Designing an antibody Fv against a bacterial response regulator

The target is a response regulator from a Cyclobacteriaceae bacterium, possibly just one domain of the protein.

Target sequence: MSKVLLVDDEEDICILLSQILAKEGFETTYVLNLEDARERLSTERYDSAFIDLNLPDGIGSQLIPLIKEKDSDTKVIVISAFDSGLAKASKEGADYLIKKPFSRSIVLSALNDLDLR

The site takes in a strand running from Y96 to K99, the helix from D83 to K91, and an acidic region that includes D47, D71, D73, D113 and D115. The binder is an antibody Fv, and its residues are always marked heavy or light; all others belong to the target. Numbering is sequential along each chain and follows no antibody scheme.

Starting design: VH: QVQLVQSGAEVKKPGASVKVSCRASGYTFTYLLISWVRQAPGQGLEWMGWIILELGIADYSQKLQGRVTMTTDTSTNTVYMELRTLQSDDTAVYYCARNKQGDNVISLIPQFVVWGQGTTVTVSS VL: DVVMTQSPLSLPVTLGQPASISCRSSQSLDSRISPVQLNWFQQGPGQSPRRLIYKVSRRASGVPDRFSGSGSGTDFTLKISRVEAEDVGVYYCMQSTKRPPTFGGGTKVEIK

Predicted complex (target, then binder):
């Protein structure tokens, strides 16, 4: 079962993403801030991560180098409401960018485009 | 389906710059990753970098970092590739090529789904 | 950077006969998560490249079924089951599994 990390300070978003991904057969873990994301990444390997950039304790793109150093095969999907956040994420090695707002169909498109389903 | 149309051939002297355009025609309200690839006479293909048309952000090959700049004009759905300090070994056909189109989504894995017709740049004294 | 090495460099073929082109990468392109991003392009004389095969074995739209791709790890193959006159040109493999994307040196297919 593929493991997915979700990082977003909006718990409603994490719950929605978890439900969408669970229907597709993914095992999801979600955290609401950078510090908790770093801790999860220190102890577990994930097949993909959905990362929101605006977190209460910093910018989520800081996680991208950490994820890729641990496993360069892990697919990083960055979600942001702002073009500037997407620009930063692309430079740090994100594999896929989603601009908010997103739908279930957009999430499924990301999974298909990255060959995760 | 979005097609790519490039600017015409250029002849330049060593030390000059060249700016090649690549216009995306057709449906234009999508995020579009466009790569630049060049081919010297009788040689293979070399990736130069990519740019996201709608965002104007680019990533360049390490070899060309510092000599190449890519920009966009969203009002005309055009990307530009400028190569500075030209030398004779920059003589090549320059191609743009795009990924599959995305609405609010952008794959950063290059796909080269559609290619432009190419732009010949000749650098000679 | 991943180095892609093609062989042969030149491949003279007889019309209607099979052709096979090899592409080798300097490091494994296998991914534990997703399909290998190994692609094949064809460039006819005086033309732009066009995509033939993506993800090792998937044919791009409009590509005849006489073209097939296979391979894994470091070794990949493009096969043409029956060469036609329109198949002349240079064939390139390209990987985009690892950054940056890199091309093979090309294989020139010509009718003898």
């Amino acid at each position: 079962m593929s493991k997915v990390l979700l990082v977003d300070d909006e718990e409603d978003i994490c719950i929605l993403l978890s439900q969408i991904l669970a229907k597709e057969g993914f095992e999801t873990t979600y955290v609401l801030n950078l510090e908790d994301a770093r801790e999860r990444l220190s102890t577990e390997r994930y097949d993909s991560a959905f990362i929101d950039l605006n977190l209460p304790d910093g910018i989520g793109s800081q996680l991208i180098p950490l994820i890729k150093e641990k496993d360069s095969d892990t697919k990083v999907i960055v979600i942001s409401a702002f073009d500037s956040g997407l620009a930063k994420a692309s430079k740090e090695g994100a594999d896929y960018l989603i601009k908010k707002p997103f739908s279930r169909s957009i999430v499924l498109s990301a999974l298909n485009d990255l060959d995760l389903r | 389906q979005v097609q790519l149309v490039q600017s015409g051939a250029e002849v330049k002297k060593p030390g000059a710059s060249v700016k090649v355009s690549c216009r995306a025609s057709g449906y234009t309200f999508t995020y579009l990753l466009i790569s630049w690839v060049r081919q010297a006479p009788g040689q293979g293909l070399e990736w130069m970098g990519w740019i996201i048309l709608e965002l104007g952000i680019a990533d360049y090959s390490q070899k060309l970092q510092g000599r190449v700049t890519m920009t966009t004009d969203t009002s005309t759905n055009t990307v530009y590739m400028e190569l500075r300090t030209l030398q004779s070994d920059d003589t090549a056909v320059y191609y743009c090529a795009r990924n599959k189109q995305g609405d609010n989504v952008i794959s950063l894995i290059p796909q080269f789904v559609v290619w432009g017709q190419g732009t010949t740049v000749t650098v000679s004294s | 950077d991943v180095v892609m090495t093609q062989s042969p460099l030149s491949l003279p073929v007889t019309l209607g006969q099979p052709a096979s082109i090899s592409c080798r990468s300097s490091q494994s392109l296998d991914s534990r998560i997703s399909p290998v991003q190994l692609n094949w392009f064809q460039q006819g004389p005086g033309q732009s490249p066009r995509r033939l095969i993506y993800k090792v074995s998937r044919r791009a739209s409009g590509v005849p079924d006489r073209f097939s791709g296979s391979g894994s790890g470091t070794d990949f193959t493009l096969k043409i089951s029956r060469v036609e006159a329109e198949d002349v040109g240079v064939y390139y493999c390209m990987q985009s599994t690892k950054r940056p994307p890199t091309f093979g040196g090309g294989t020139k297919v010509e009718i003898k």

Every structure and outcome here is a computed prediction, untested by experiment. Each round changes the incumbent, the best design so far, and is judged against it.

Q: We begin with heavy L55H and light S34K/R99N. Heavy L55 rests against D83, light S34 against D115, and light R99 touches G93 and hydrogen-bonds to the backbone of A94. Would this variant improve on the incumbent?

A: No, it is a predicted setback, and the starting design stays. The variant cannot be placed reliably on the target, so there are no new contacts to read. Shortening light R99 may cost its backbone bond, but any of the three changes could be responsible.

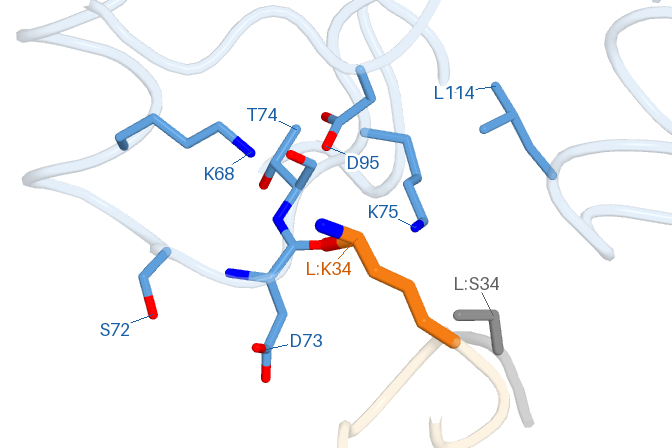
Light S34K with target residues including D73, K75 and D95; in close-ups the old side chain is gray, the new one orange and the target's residues blue. Throughout, dashed lines are the polar contacts of just the one model drawn; the text counts only contacts that most of the models share.

Q: Heavy I52, in CDR-H2, only grazes L97. If heavy I52T were made, would binding suffer?

A: No, predicted binding holds about steady, and the incumbent stays. Threonine makes no lasting contact, while heavy I57 picks up L86 and heavy L55 lets go of D83. A side chain that contributes so little can apparently become smaller and more polar at little cost.

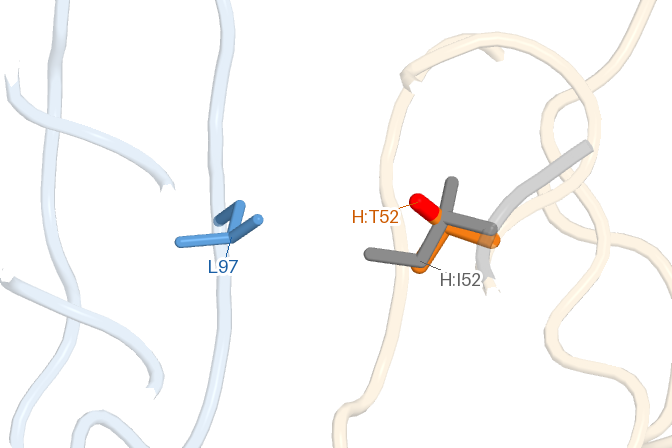
Heavy I52T beside target L97.

Q: Take heavy I106F with light R99Q. Heavy I106 lies against L97 and shares a backbone hydrogen bond with it, while light R99 reaches G93 and A94. Does this pair favour or disfavour binding?

A: It strongly disfavours predicted binding and is dropped. No dependable binding mode emerges. A phenyl ring may be too bulky where two backbones must meet, though the lost arginine could also matter.

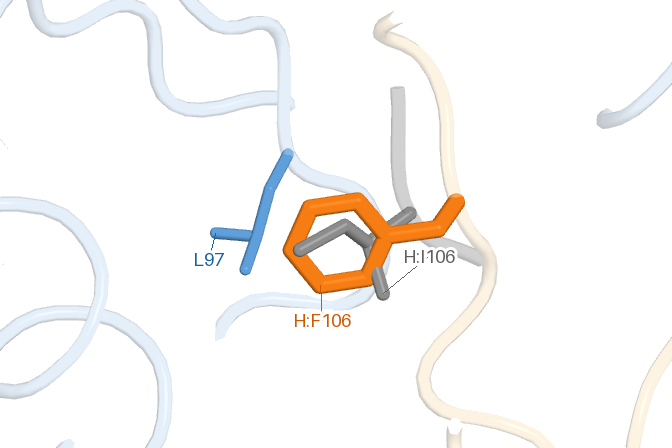
Heavy I106F beside target L97.

Q: Now heavy I106F comes with light R32Y. Light R32 forms salt bridges with D47 and D71, hydrogen-bonds to the backbone of Y46, bonds to D73 through its own backbone, and lies against the like-charged R45. Is this bad news for binding?

A: Yes, predicted binding suffers badly, and the variant is set aside. Again its placement is uncertain. Heavy I106F is common to both large losses, which makes it a suspect without isolating it. Tyrosine also has no positive charge to offer the two aspartates.

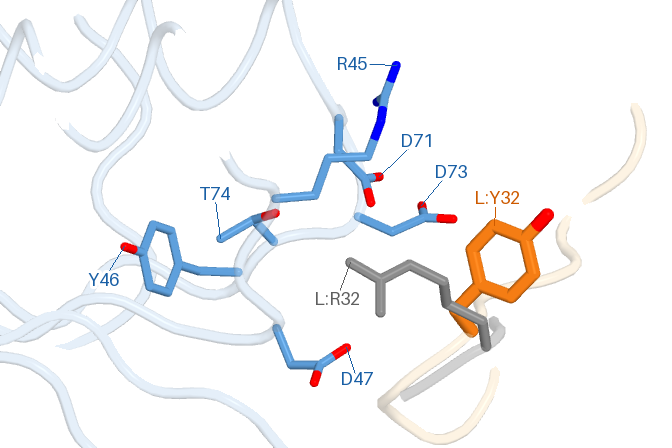
Light R32Y with target R45, Y46, D47, D71, D73 and T74.

Q: Consider heavy V113I with light I33V. Heavy V113 has no regular contact with the target, and light I33 touches D47 and D73. Does the binder attach better afterwards?

A: Yes, it is predicted to attach better, and this becomes the incumbent. Light V33 keeps both contacts and adds K75, and light R32 now also leans on D73. Heavy I113 remains out of contact. The smaller valine may let CDR-L1 settle closer, although an indirect effect of the heavy change is possible too.

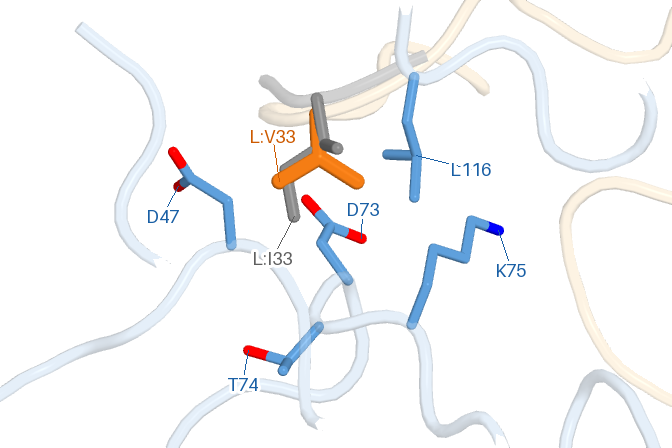
Light I33V with target residues including D47, D73 and K75.

Q: Next comes heavy Y31I/I57L/L108G. Heavy Y31 touches and hydrogen-bonds to K99, and heavy I57 meets A87. Heavy L108 nestles among S90, A94, D95 and L97, with a backbone hydrogen bond to D95. Does this make a weaker binder?

A: Yes, a weaker one by prediction, so the incumbent stands. Heavy L57 still meets A87, but heavy I31 only brushes L97 and heavy G108 loses its hold altogether. The binder shifts, and the backbone bond between heavy N104 and K99 is among the losses. Removing the leucine side chain plausibly leaves a gap and loosens CDR-H3, but its share of the damage is unknown.

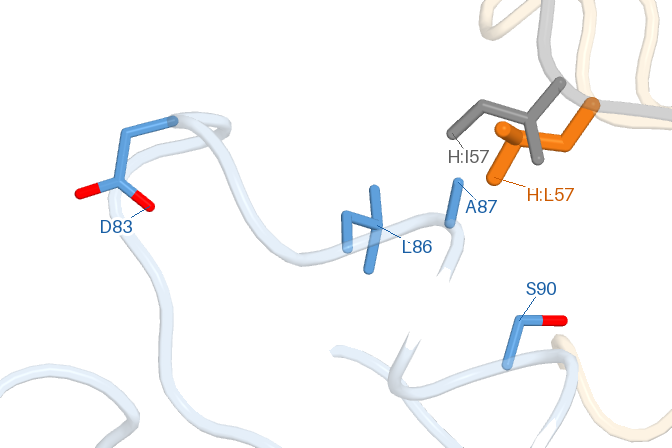
Heavy I57L with target D83, L86, A87 and S90.

Q: Heavy V105 sits against Y96, and light V33 against D47, D73 and K75. Would swapping the incumbent for heavy V105Y with light V33N improve matters?

A: No, it is a large predicted setback and is discarded. Heavy Y105 spreads over the target's Y96, I98, I106 and S109. Light N33 hydrogen-bonds to D47 but gives up D73 and K75, and light R32 no longer leans on D73. The looser fit of CDR-L1 may outweigh the additions, or the tyrosine may strain CDR-H3. Touching more residues does not guarantee a better interface.

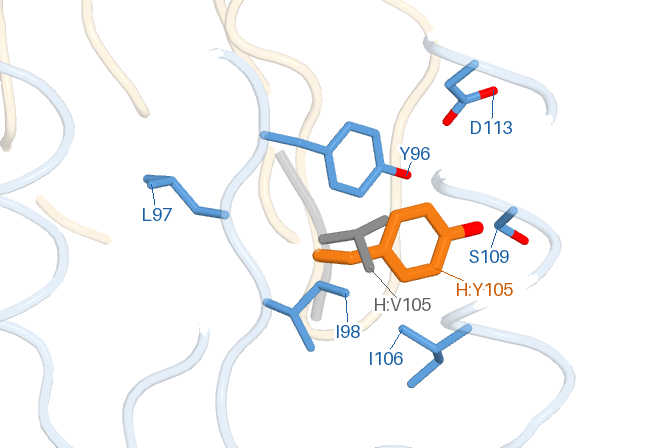
Heavy V105Y with target residues including Y96, I98, I106 and S109.

Q: Light R32 holds its network around Y46, D47, D71 and D73, now with a hydrogen bond to T74 as well. If light R32K were made, would binding suffer?

A: Yes, binding is predicted to suffer, and arginine stays. Lysine keeps the charge yet forms no stable contact. Since this change comes alone, we can infer that charge is not enough here. Arginine's longer reach and flat guanidinium group can serve several partners at once, which neither lysine nor tyrosine can match.

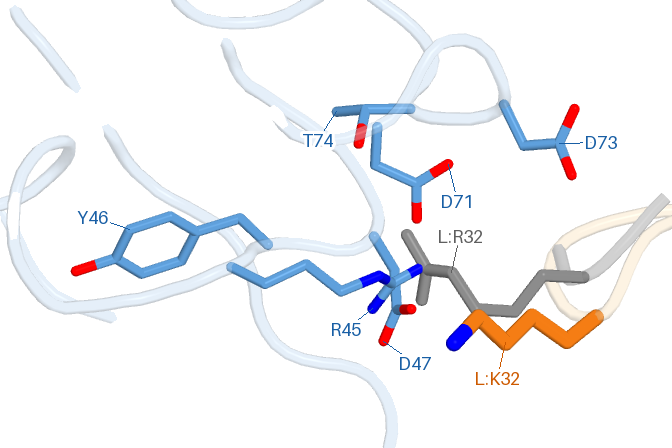
Light R32K with target R45, Y46, D47, D71, D73 and T74.

Q: Heavy S107 lies against Y96, between two CDR-H3 residues that bond to the target's backbone. Does heavy S107N favour or disfavour binding?

A: It strongly favours predicted binding and gives us a new incumbent. Asparagine touches the same Y96, so the contacts do not explain the size of the gain. Its larger amide side chain may fit the ring more closely or steady the loop.

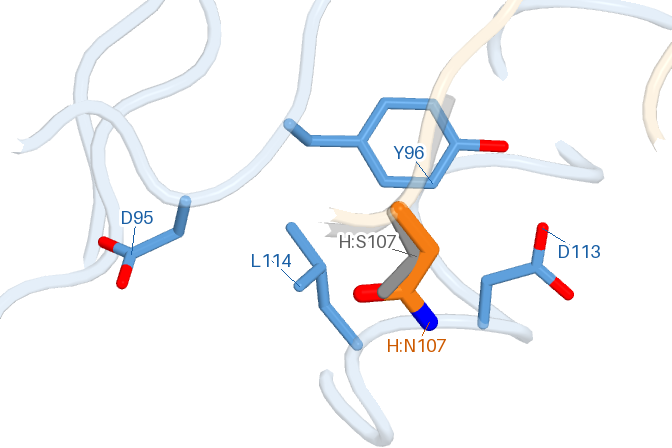
Heavy S107N with target D95, Y96, D113 and L114.

Q: Now try heavy P110L with light V36A/Q37E. Neither heavy P110 nor light V36 keeps contact with the target, while light Q37 hydrogen-bonds to D115. Is this bad news for binding?

A: No, good news: predicted binding rises, and all three changes are carried forward. Heavy L110 and light A36 make no steady contact, and light E37 puts a negative charge near D115, which should if anything repel. Farther away, heavy Y31 moves from K99 to D83 and L86, and heavy L55 gains A87. Altered loop shapes may seat the heavy chain better on the helix, but no single change can be credited.

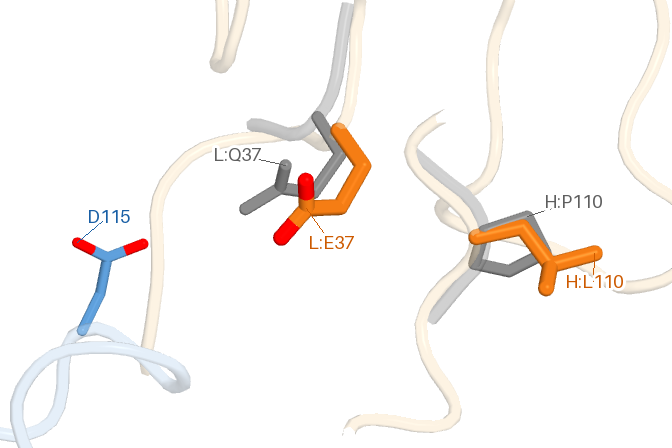
Light Q37E and heavy P110L, with target D115.

Q: Heavy I57 now touches A87 and K91. Light K55 forms a salt bridge with D115 and hydrogen-bonds to the backbone of D113. After heavy I57Q with light K55R, does the binder attach better?

A: No, it is predicted to attach about as before, and the incumbent remains. Light R55 keeps those bonds and adds one to the backbone of N112. Heavy Q57 retains A87 but loses K91, and light S34 trades its bond to K75 for contact with D115. Small gains and losses may cancel, and either basic residue seems able to serve D115.

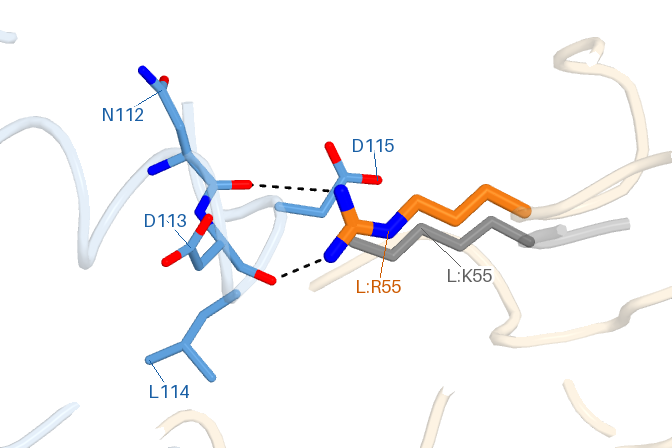
Light K55R with target N112, D113, L114 and D115.

Q: Heavy A58 hydrogen-bonds through its backbone to K91, and heavy L108 still sits among S90, A94, D95 and L97. Does heavy A58V/L108I make a weaker binder?

A: Yes, the prediction is weaker, and neither change is kept. Heavy V58 hardly reaches K91. Heavy I108 keeps D95 and L97 but loses S90 and A94, and heavy Y31 slips from the helix back to K99. Isoleucine branches closer to the backbone than leucine and, like glycine, seems not to fill this space, though the valine may share the blame.

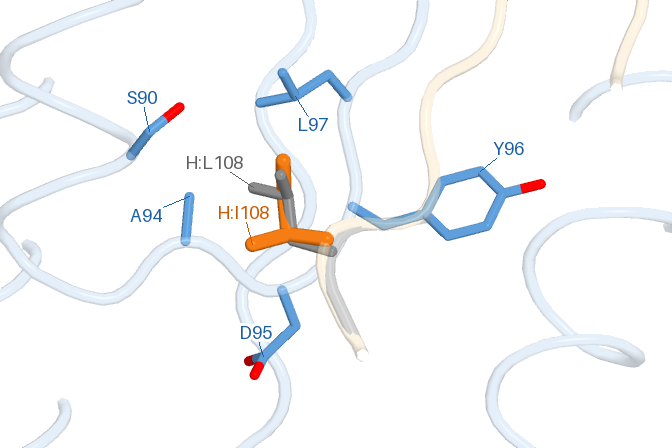
Heavy L108I with target S90, A94, D95, Y96 and L97.

Q: Heavy Y31 hydrogen-bonds to D83 and rests on D83 and L86, while light V33 touches D47 and K75. Would heavy Y31E with light V33R improve on the incumbent?

A: No, it is a large predicted setback, and the incumbent holds. Heavy E31 only skims F82, light R33 keeps just D47, and CDR-H2 loses contacts with A87 and K91. Glutamate lacks the ring and brings a negative charge toward D83, while arginine may be ill at ease beside K75. Either could contribute.

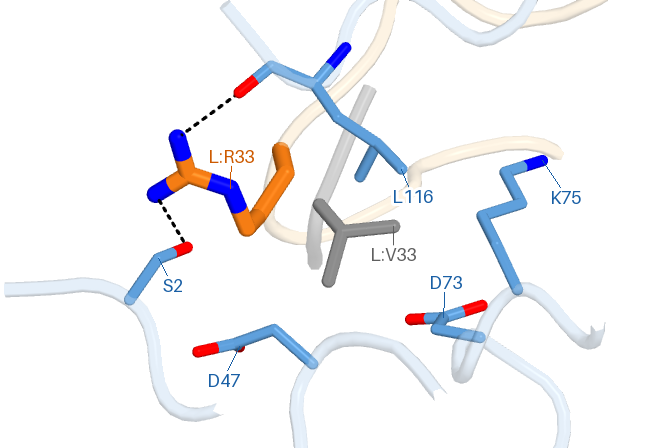
Light V33R with target residues including D47, D73 and K75.

Q: Heavy I106 still has its side-chain contact and backbone bond with L97. If heavy I106V were made, would binding suffer?

A: No, it is predicted to hold about steady, and isoleucine stays. Valine preserves both interactions. Together with the phenylalanine rounds, this suggests that a compact branched side chain suffices and a large ring may not fit.

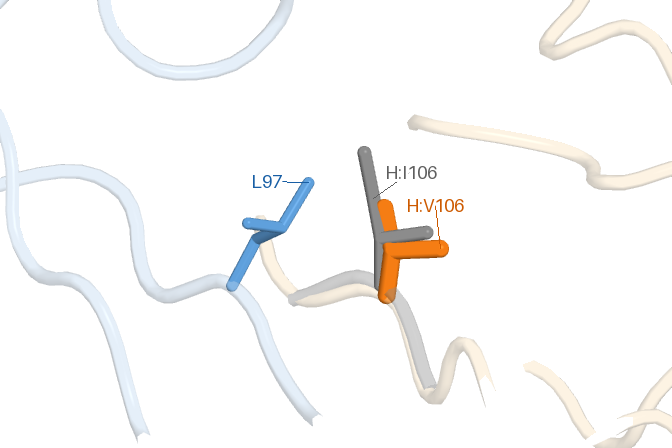
Heavy I106V beside target L97.

The best design overall carries heavy S107N/P110L/V113I and light I33V/V36A/Q37E. Its modelled interface is confident, and its predicted binding is far better than the start's.

Final design: VH: QVQLVQSGAEVKKPGASVKVSCRASGYTFTYLLISWVRQAPGQGLEWMGWIILELGIADYSQKLQGRVTMTTDTSTNTVYMELRTLQSDDTAVYYCARNKQGDNVINLILQFIVWGQGTTVTVSS VL: DVVMTQSPLSLPVTLGQPASISCRSSQSLDSRVSPAELNWFQQGPGQSPRRLIYKVSRRASGVPDRFSGSGSGTDFTLKISRVEAEDVGVYYCMQSTKRPPTFGGGTKVEIK

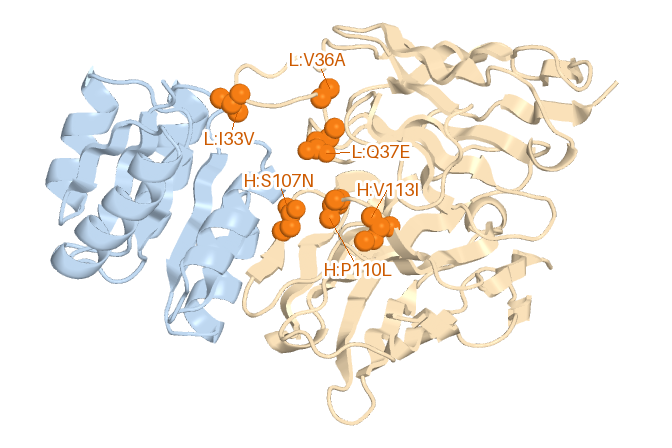
The final complex, with the target pale blue, the binder pale orange and side chains that differ from the start as orange spheres.

What, then, does this target want? The predictions favour a CDR-H3 whose backbone pairs with K99, L97 and D95 through heavy N104, I106 and L108. They favour isoleucine or valine at heavy 106, leucine at heavy 108 and, most clearly, asparagine over serine at heavy 107, against Y96. Along the helix, the best model uses heavy Y31 at D83 and L86, aliphatic side chains at heavy 55 and 57, and the backbone of heavy A58 at K91.

For the acidic region, the predictions favour arginine specifically at light 32, a small hydrophobic residue at light 33, and lysine or arginine at light 55, with heavy K100 pairing with D113. They argue directly against lysine at light 32. On evidence from combined changes only, they also discourage aromatic rings at heavy 105 and 106, asparagine or arginine at light 33, and replacing heavy Y31, heavy L108 or light R99.